# Substitutions in a minibinder against a bacterial SH3 domain

The target is a bacterial SH3 domain from Tepidiphilus.

Target sequence: MKRRGGGLLGTGPSRAFAWLAAALIFVAPVPTHAEGATYRHVTALTPAYLAPGEPVPVFSLLPGTPVEWIQNRGEWAQIRDAEGGLYWVPAANLDDLRTVIVIVDRAEIRSAPDPAAAIVCEVERNVVLALLGTSDGWAEVAAGPLRGFIPRSAVWGL

Starting binder: MIVRLRKGNLTLVGYIWRDDETGEVYAWATIATPKVRAEDVPDVDEIIEELEEEFREIVEELRRR

Backbone model:
Amino acid sequence: MKRRGGGLLGTGPSRAFAWLAAALIFVAPVPTHAEGATYRHVTALTPAYLAPGEPVPVFSLLPGTPVEWIQNRGEWAQIRDAEGGLYWVPAANLDDLRTVIVIVDRAEIRSAPDPAAAIVCEVERNVVLALLGTSDGWAEVAAGPLRGFIPRSAVWGL
Amino acid sequence: MIVRLRKGNLTLVGYIWRDDETGEVYAWATIATPKVRAEDVPDVDEIIEELEEEFREIVEELRRR
Repeated sequence: MKRRGGGLLGTGPSRAFAWLAAALIFVAPVPTHAEGATYRHVTALTPAYLAPGEPVPVFSLLPGTPVEWIQNRGEWAQIRDAEGGLYWVPAANLDDLRTVIVIVDRAEIRSAPDPAAAIVCEVERNVVLALLGTSDGWAEVAAGPLRGFIPRSAVWGL
Repeated sequence: MIVRLRKGNLTLVGYIWRDDETGEVYAWATIATPKVRAEDVPDVDEIIEELEEEFREIVEELRRR
């Protein structure tokens, strides 16, 4: 009788609308933080290409420069730099010891992870630092023989 | 003391300090140029060596004082 035809006929479209409305009500939270990016540094002066096998590099990356590793393709690695550029480099030039790069004009490296702690050193934009560890809001870094804590917001590569 | 040296498109930033009790001079330097266009710096290794030598000379002069 009606219900048999109803499921296939006059009332079907209306139930499709109800389903769509229910779907619009369900808003699942999305992660606001992706799982950590994979970071490396280049161990030597490194040619960077727009694509694997291109005859001419577009940039050279200086030793120590931090990069985000995206994927490998044969002997090539795709990386993203601190400016968001995507390039291909020889995979053999990447090392998993971590570095960070200063992205503000000036930042202080402090003796403790505390904005009131004594200043050990002042570093400027584009200085590369070894990454020794992280804590809430801070990166523990080395500038040659000097060690200390820099705000995470002052660096890229973690 | 912070020293900035430039040659070509590269900048070296050097840090020099003296221990007040011993008088010893300590120094550290790094190239603060993470990326260069391939066409702009064809002899990057030579430029780095020249910058490092200039910095080393400054440190040695300070040590002789």

All structures and binding outcomes here are computer predictions, not measurements.

## Round 1: phenylalanine in place of Trp28

The binder's Trp28 lies on its third strand, against the target's Ala143, Gly144 and Pro145. Given phenylalanine here, the variant is expected to roughly equal the incumbent, the starting design, which stays. The binder shifts, and the smaller ring trades Pro145 for Val127 and Leu129, apparently an even exchange.

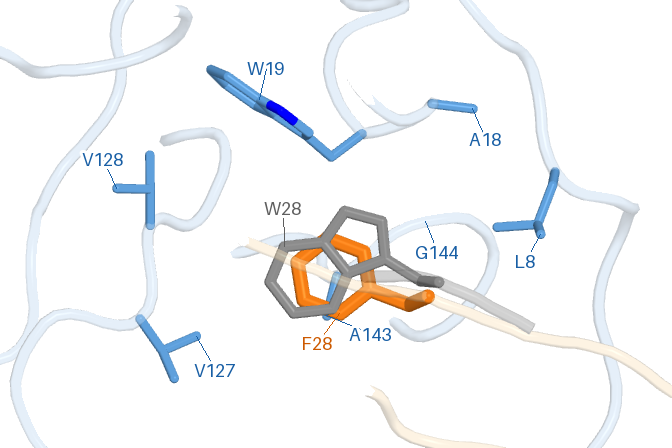
Phenylalanine in place of Trp28 near target Val127, Ala143 and Gly144, with the old side chain gray, the new orange and the target blue. The close-ups each come from a single predicted structure, whose polar contacts are dashed; the description keeps to bonds found in a majority of the models.

## Round 2: threonine at 32, leucine at 36, tyrosine at 38

Threonine replaces Ala32, which touches target Asn126 and Val127; leucine replaces Val36, backbone-bonded to target Ser60; and tyrosine replaces Ala38, beside target Pro57 and Phe59. These substitutions render the binder less potent in the prediction. Tyr38 reaches target Val56, but Thr32 leaves Val127, and the binder's Pro34 loses its backbone bond to target Leu62. The larger side chains may unseat the binding loop.

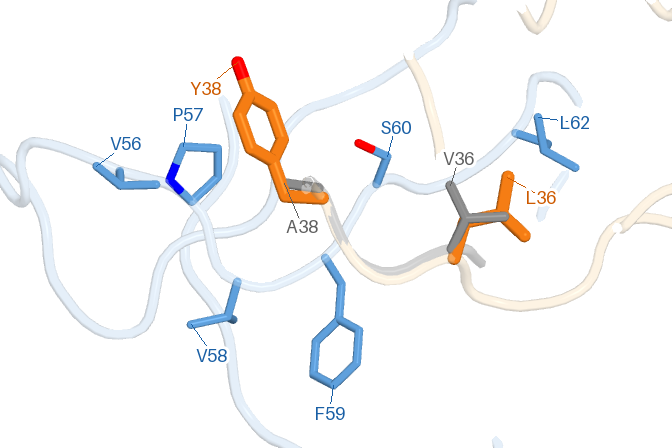
Tyr38 and Leu36 beside target Pro57, Phe59, Ser60 and Leu62.

## Round 3: tyrosine in place of Lys35

The loop residue Lys35 rests on target Phe59 and Leu61 and forms salt bridges with Asp81 and Glu83. Carrying tyrosine, the variant is probably a far weaker binder than the incumbent. Only the Phe59 contact survives, and nearby backbone hydrogen bonds break. A neutral ring cannot pair with the acids, which likely explains much of the loss.

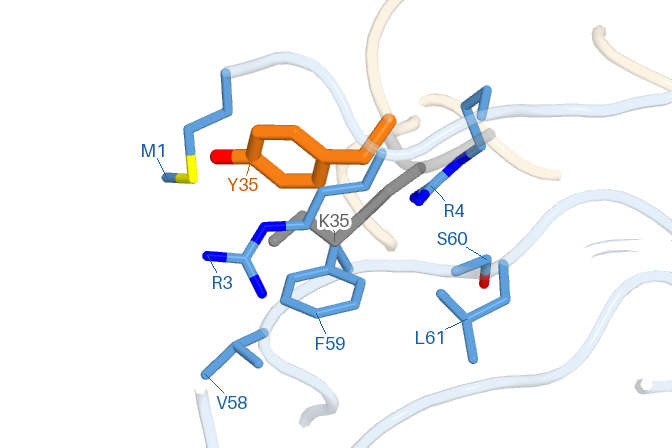
Tyrosine in place of Lys35 near target Phe59 and Leu61.

## Round 4: threonine at 2, valine at 31, glutamate at 34

Threonine replaces Ile2, which grazes target Glu122; valine replaces Ile31, on target Leu62; and glutamate replaces Pro34, which meets target Leu62, Thr65, Ile101 and Asn126. Introducing all three leaves predicted affinity about unchanged, and none is kept. Val31 still touches Leu62, and Glu34 preserves the backbone bond to it, which may matter more than the unfavorable closeness of target Asp81 and Glu83.

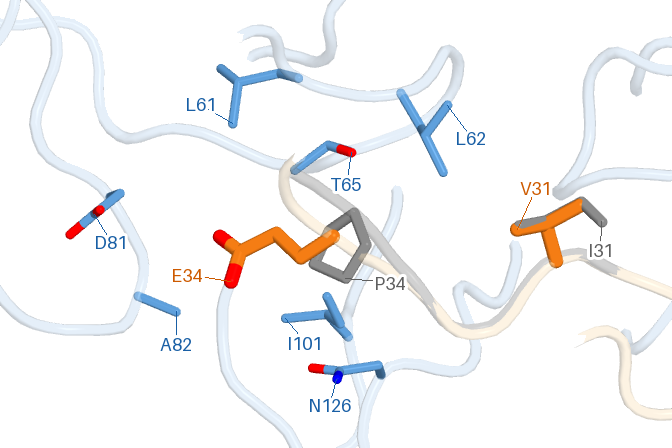
Glu34 and Val31 near target Leu62, Thr65, Asp81 and Ile101.

## Round 5: tyrosine in place of Asp45

Asp45, on the binder's helix, only brushes target Leu45. With tyrosine, computed affinity stays about where it was, and the incumbent remains. The ring settles against Leu45, but a lost backbone bond between binder Ala38 and target Val58 may offset this.

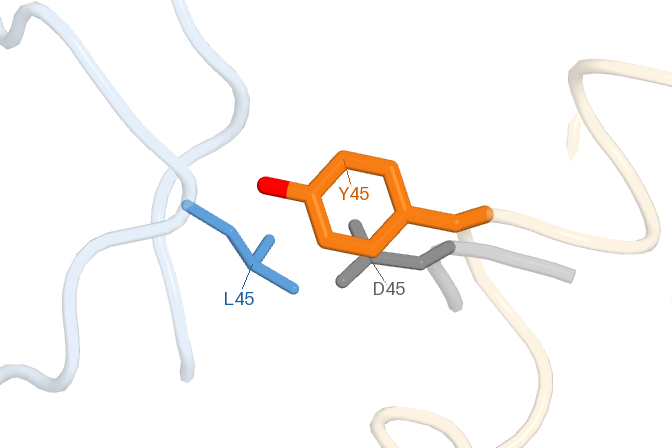
Tyrosine in place of Asp45 beside target Leu45.

## Round 6: tryptophan in place of Arg4

The binder's Arg4, on its first strand, forms a salt bridge with target Glu124. Given tryptophan, the variant is expected to match the incumbent without displacing it. The indole lies against Glu124, and binder Tyr15 gains a hydrogen bond there, so this salt bridge seems replaceable.

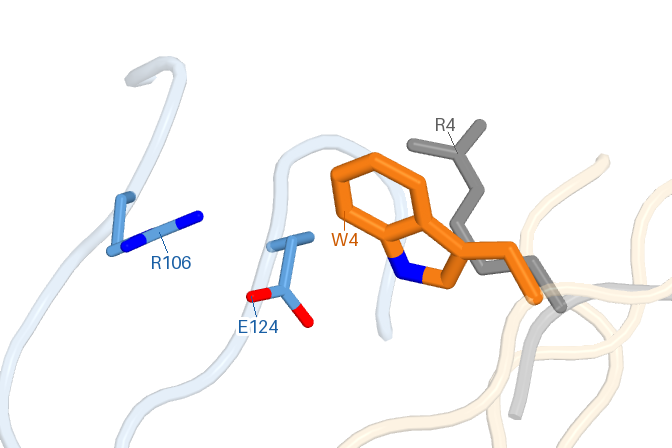
Tryptophan in place of the binder's Arg4 near target Arg106 and Glu124.

## Round 7: lysine at 4, asparagine at 36, isoleucine at 37

Lysine replaces Arg4, partner of target Glu124; asparagine replaces Val36, which meets target Ser60 and Leu62; and isoleucine replaces Arg37, on target Phe59. The substitutions render the binder far less potent, as modelled. Lys4 keeps the salt bridge, but the loop loses its hydrogen bonds to Ser60, Leu62 and Thr65, making the two loop changes the likelier cause.

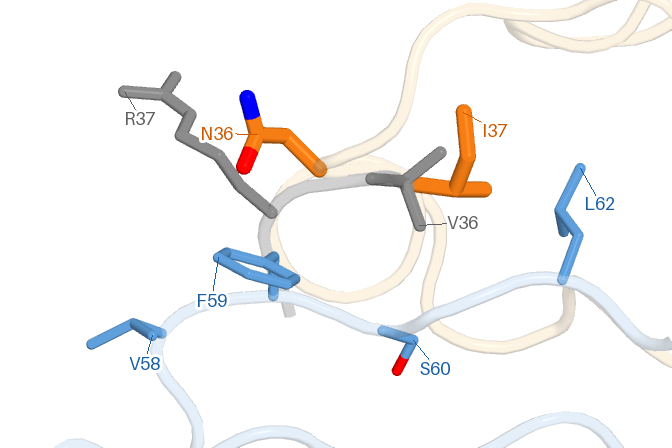
Asn36 and Ile37 near target Phe59, Ser60 and Leu62.

## Round 8: alanine in place of Val41

The helical Val41 makes no lasting contact with the target. Carrying alanine, the variant is probably a stronger binder, and it becomes the incumbent. Ala41 merely skims target Leu45 and Ser60, so contacts do not explain the gain. Alanine's preference for helices may contribute.

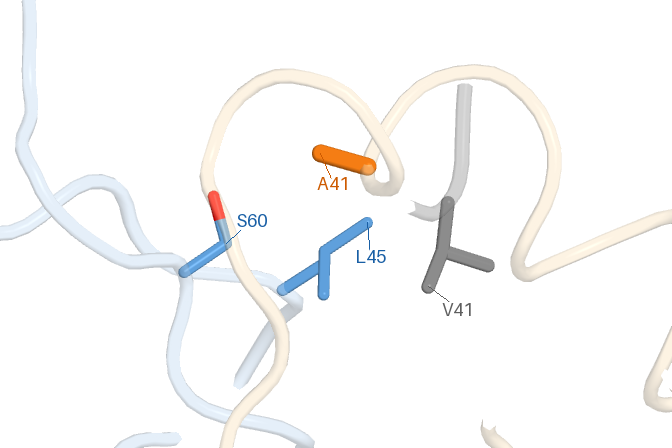
Alanine in place of Val41 near target Leu45 and Ser60.

## Round 9: valine at 15, arginine at 36 and 52

Valine replaces Tyr15, a second-strand residue now hydrogen-bonded to the backbone of target Glu122. Arginine replaces both Val36, on target Ser60 and Leu62, and Glu52, which has no target partner. Introducing these sharply decreases predicted affinity. Val15 touches target Cys121 but has no hydroxyl to bond with, while Arg36 keeps the Ser60 bond but leaves Leu62. Either loss could be responsible.

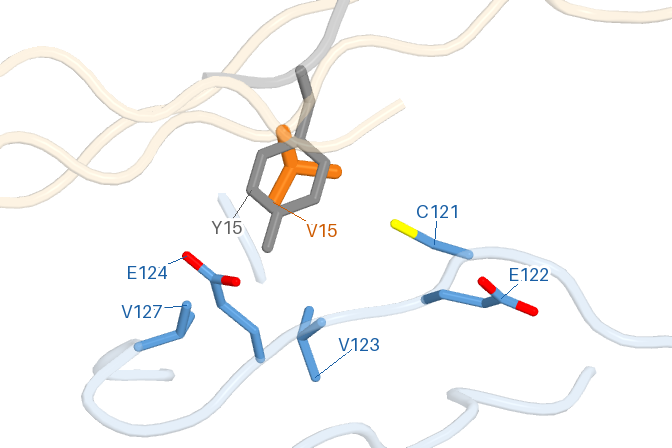
Valine in place of Tyr15 near target Cys121, Glu122 and Val123.

## Round 10: phenylalanine in place of Trp28

Trp28 still covers target Ala143, Gly144 and Pro145, now in a binder containing Ala41. With phenylalanine, modelled affinity falls. The ring exchanges Pro145 for Leu129 without the Val127 contact seen in round 1, and binder Tyr15 loses its bond to Glu122. The substitution's value seems to depend on its surroundings.

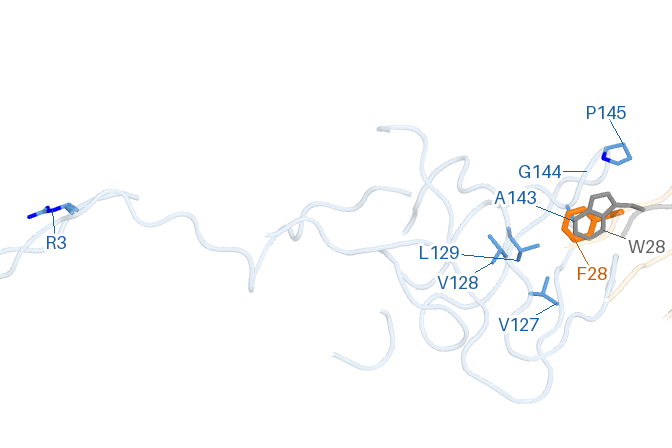
Phenylalanine in place of Trp28 near target Leu129, Ala143 and Gly144.

## Round 11: isoleucine at 15, threonine at 32, arginine at 52

Isoleucine replaces Tyr15, bonded to target Glu122; threonine replaces Ala32, on target Asn126 and Val127; and arginine replaces the noncontacting Glu52. Given these substitutions, the variant is expected to fall short of the incumbent. Thr32 keeps both contacts, while Ile15 touches target Leu146 and forms no hydrogen bond. The missing tyrosine is a plausible but unisolated cause.

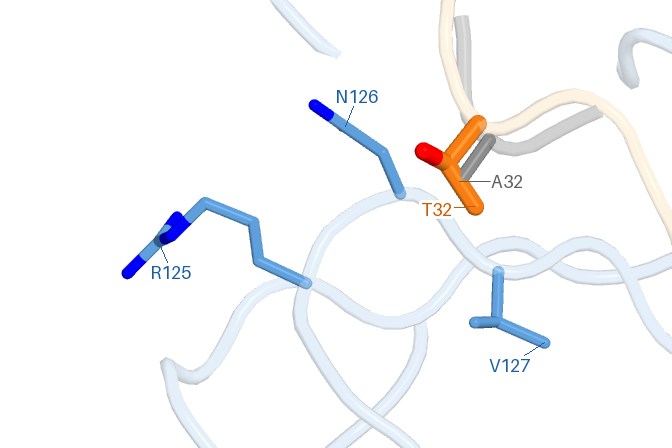
Threonine in place of Ala32 beside target Asn126 and Val127.

## Round 12: serine in place of Thr30

Thr30, on the third strand, lightly touches target Val127. Serine renders the binder neither more nor less potent in the prediction, and is not kept. It fits against Val127 and hydrogen-bonds to the backbone of Val128, perhaps only repaying the cost of shedding water.

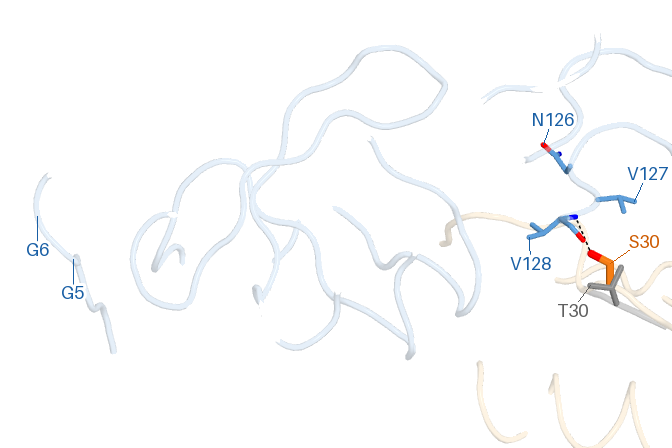
Serine in place of Thr30 beside target Val127 and Val128.

## Round 13: phenylalanine in place of Tyr26

Tyr26, on the same strand, has no persistent target contact. Carrying phenylalanine, the variant probably binds no differently, and the incumbent stands. Phe26 also stays clear of the target, so the hydroxyl appears dispensable.

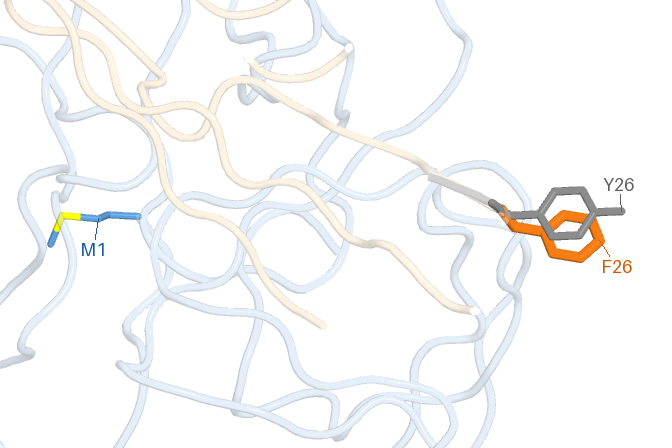
Phenylalanine in place of Tyr26, with target Met1.

## Round 14: asparagine at 15, valine at 27, glycine at 34

Asparagine replaces Tyr15, bonded to target Glu122; valine replaces the noncontacting Ala27; and glycine replaces Pro34, hydrogen-bonded to target Leu62 and Thr65. Introducing them greatly decreases computed affinity. The binder shifts, and positions 15 and 34 lose their bonds. Glycine may leave the loop too flexible, though the other changes could share the blame.

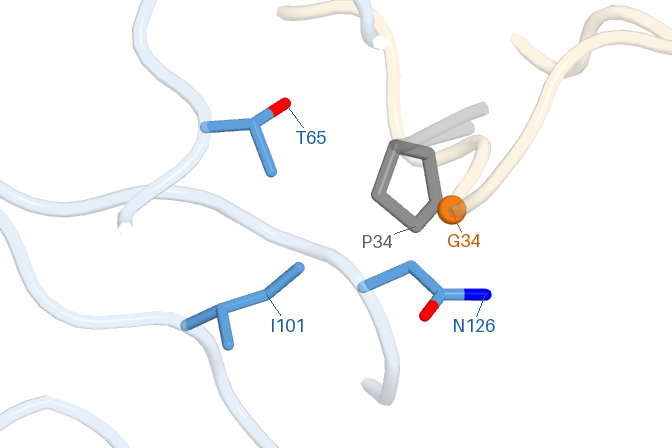
Glycine in place of Pro34 near target Thr65, Ile101 and Asn126.

## Round 15: phenylalanine at 28, serine at 30, valine at 32

Phenylalanine replaces Trp28, on target Ala143 to Pro145; serine replaces Thr30, grazing target Val127; and valine replaces Ala32, on target Asn126 and Val127. With these, predicted affinity rises, and the variant becomes the incumbent.

Phe28 reaches Val127 and Leu129, Ser30 bonds to the Val128 backbone, and the backbone of Val32 bonds to Asn126. The binder's Tyr15 moves its hydrogen bond to the backbone of target Glu124. All four touch Val127, suggesting a joint fit around it. Neither Phe28 nor Ser30 helps alone, and Val32 is never tested singly, so the credit belongs to the combination.

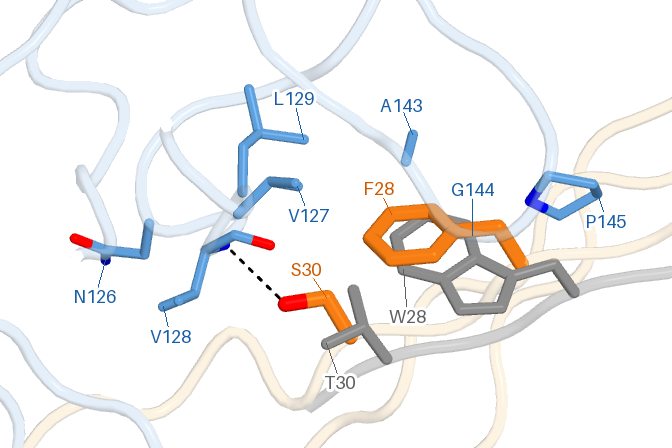
Phe28 and Ser30 near target Val127, Val128, Leu129 and Ala143.

## Round 16: leucine at 28, isoleucine at 32, valine at 48

Leucine replaces Phe28, on target Val127, Leu129, Ala143 and Gly144; isoleucine replaces Val32, bonded to target Asn126; and valine replaces the helical Ile48, on target Leu62 and Pro63. Given these, the variant is expected to about equal the incumbent, which is retained. Leu28 loses Val127 and Val48 pulls back, but Ile32 keeps its contacts. Similar nonpolar side chains apparently suffice.

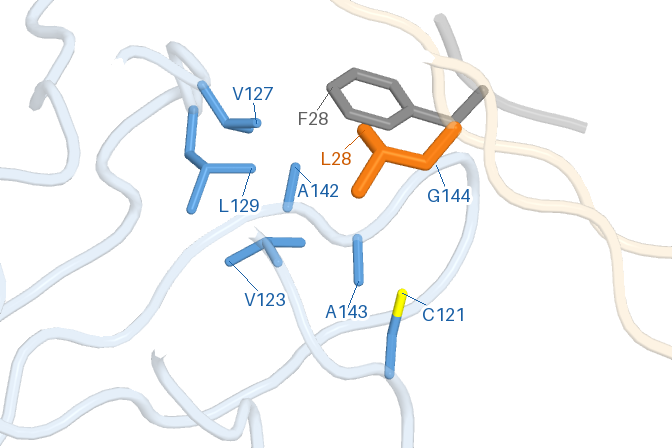
Leucine in place of Phe28 near target Leu129, Ala143 and Gly144.

## Round 17: histidine in place of Ile48

Ile48 leans on target Leu62 and Pro63. Histidine renders the binder about equally potent, as modelled, and is not adopted. It only skims those residues, suggesting that this packing contributes little.

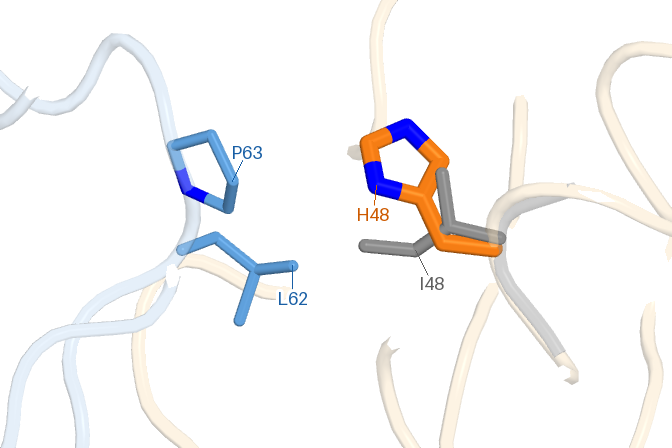
Histidine in place of Ile48 beside target Leu62 and Pro63.

## The final design

The best design is that of round 15, carrying Phe28, Ser30, Val32 and Ala41. It is predicted to bind far better than the start, with a confidently modelled interface.

Final binder: MIVRLRKGNLTLVGYIWRDDETGEVYAFASIVTPKVRAEDAPDVDEIIEELEEEFREIVEELRRR

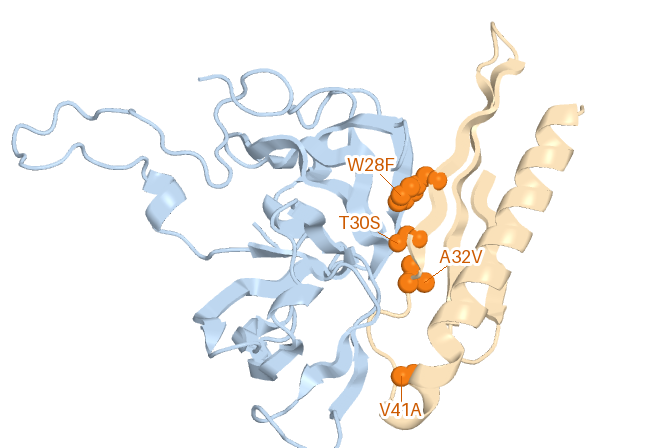
The final complex, with the target pale blue, the binder pale orange and the substituted side chains as orange spheres.

## What the target wants

The predictions favor a binder loop whose backbone, at positions 34 and 36, hydrogen-bonds to target Leu62 and Ser60. Between them belongs Lys35, paired with target Asp81 and Glu83; tyrosine there is the costliest single substitution. Valine looks safest at 36, and proline at 34, where glutamate is tolerated but glycine is suspect.

Around target Val127, they favor the combination of a nonpolar side chain at 28, serine at 30 and valine or isoleucine at 32, with Tyr15 supplying both a ring and a hydroxyl. On the helix they prefer alanine to valine at 41, while positions 4, 26, 45 and 48 accept the alternatives tried.

Every variant that replaces Tyr15 or Val36, or carries Thr32, is predicted to bind worse. These changes always come with others, so they are best avoided, although their separate costs are unknown.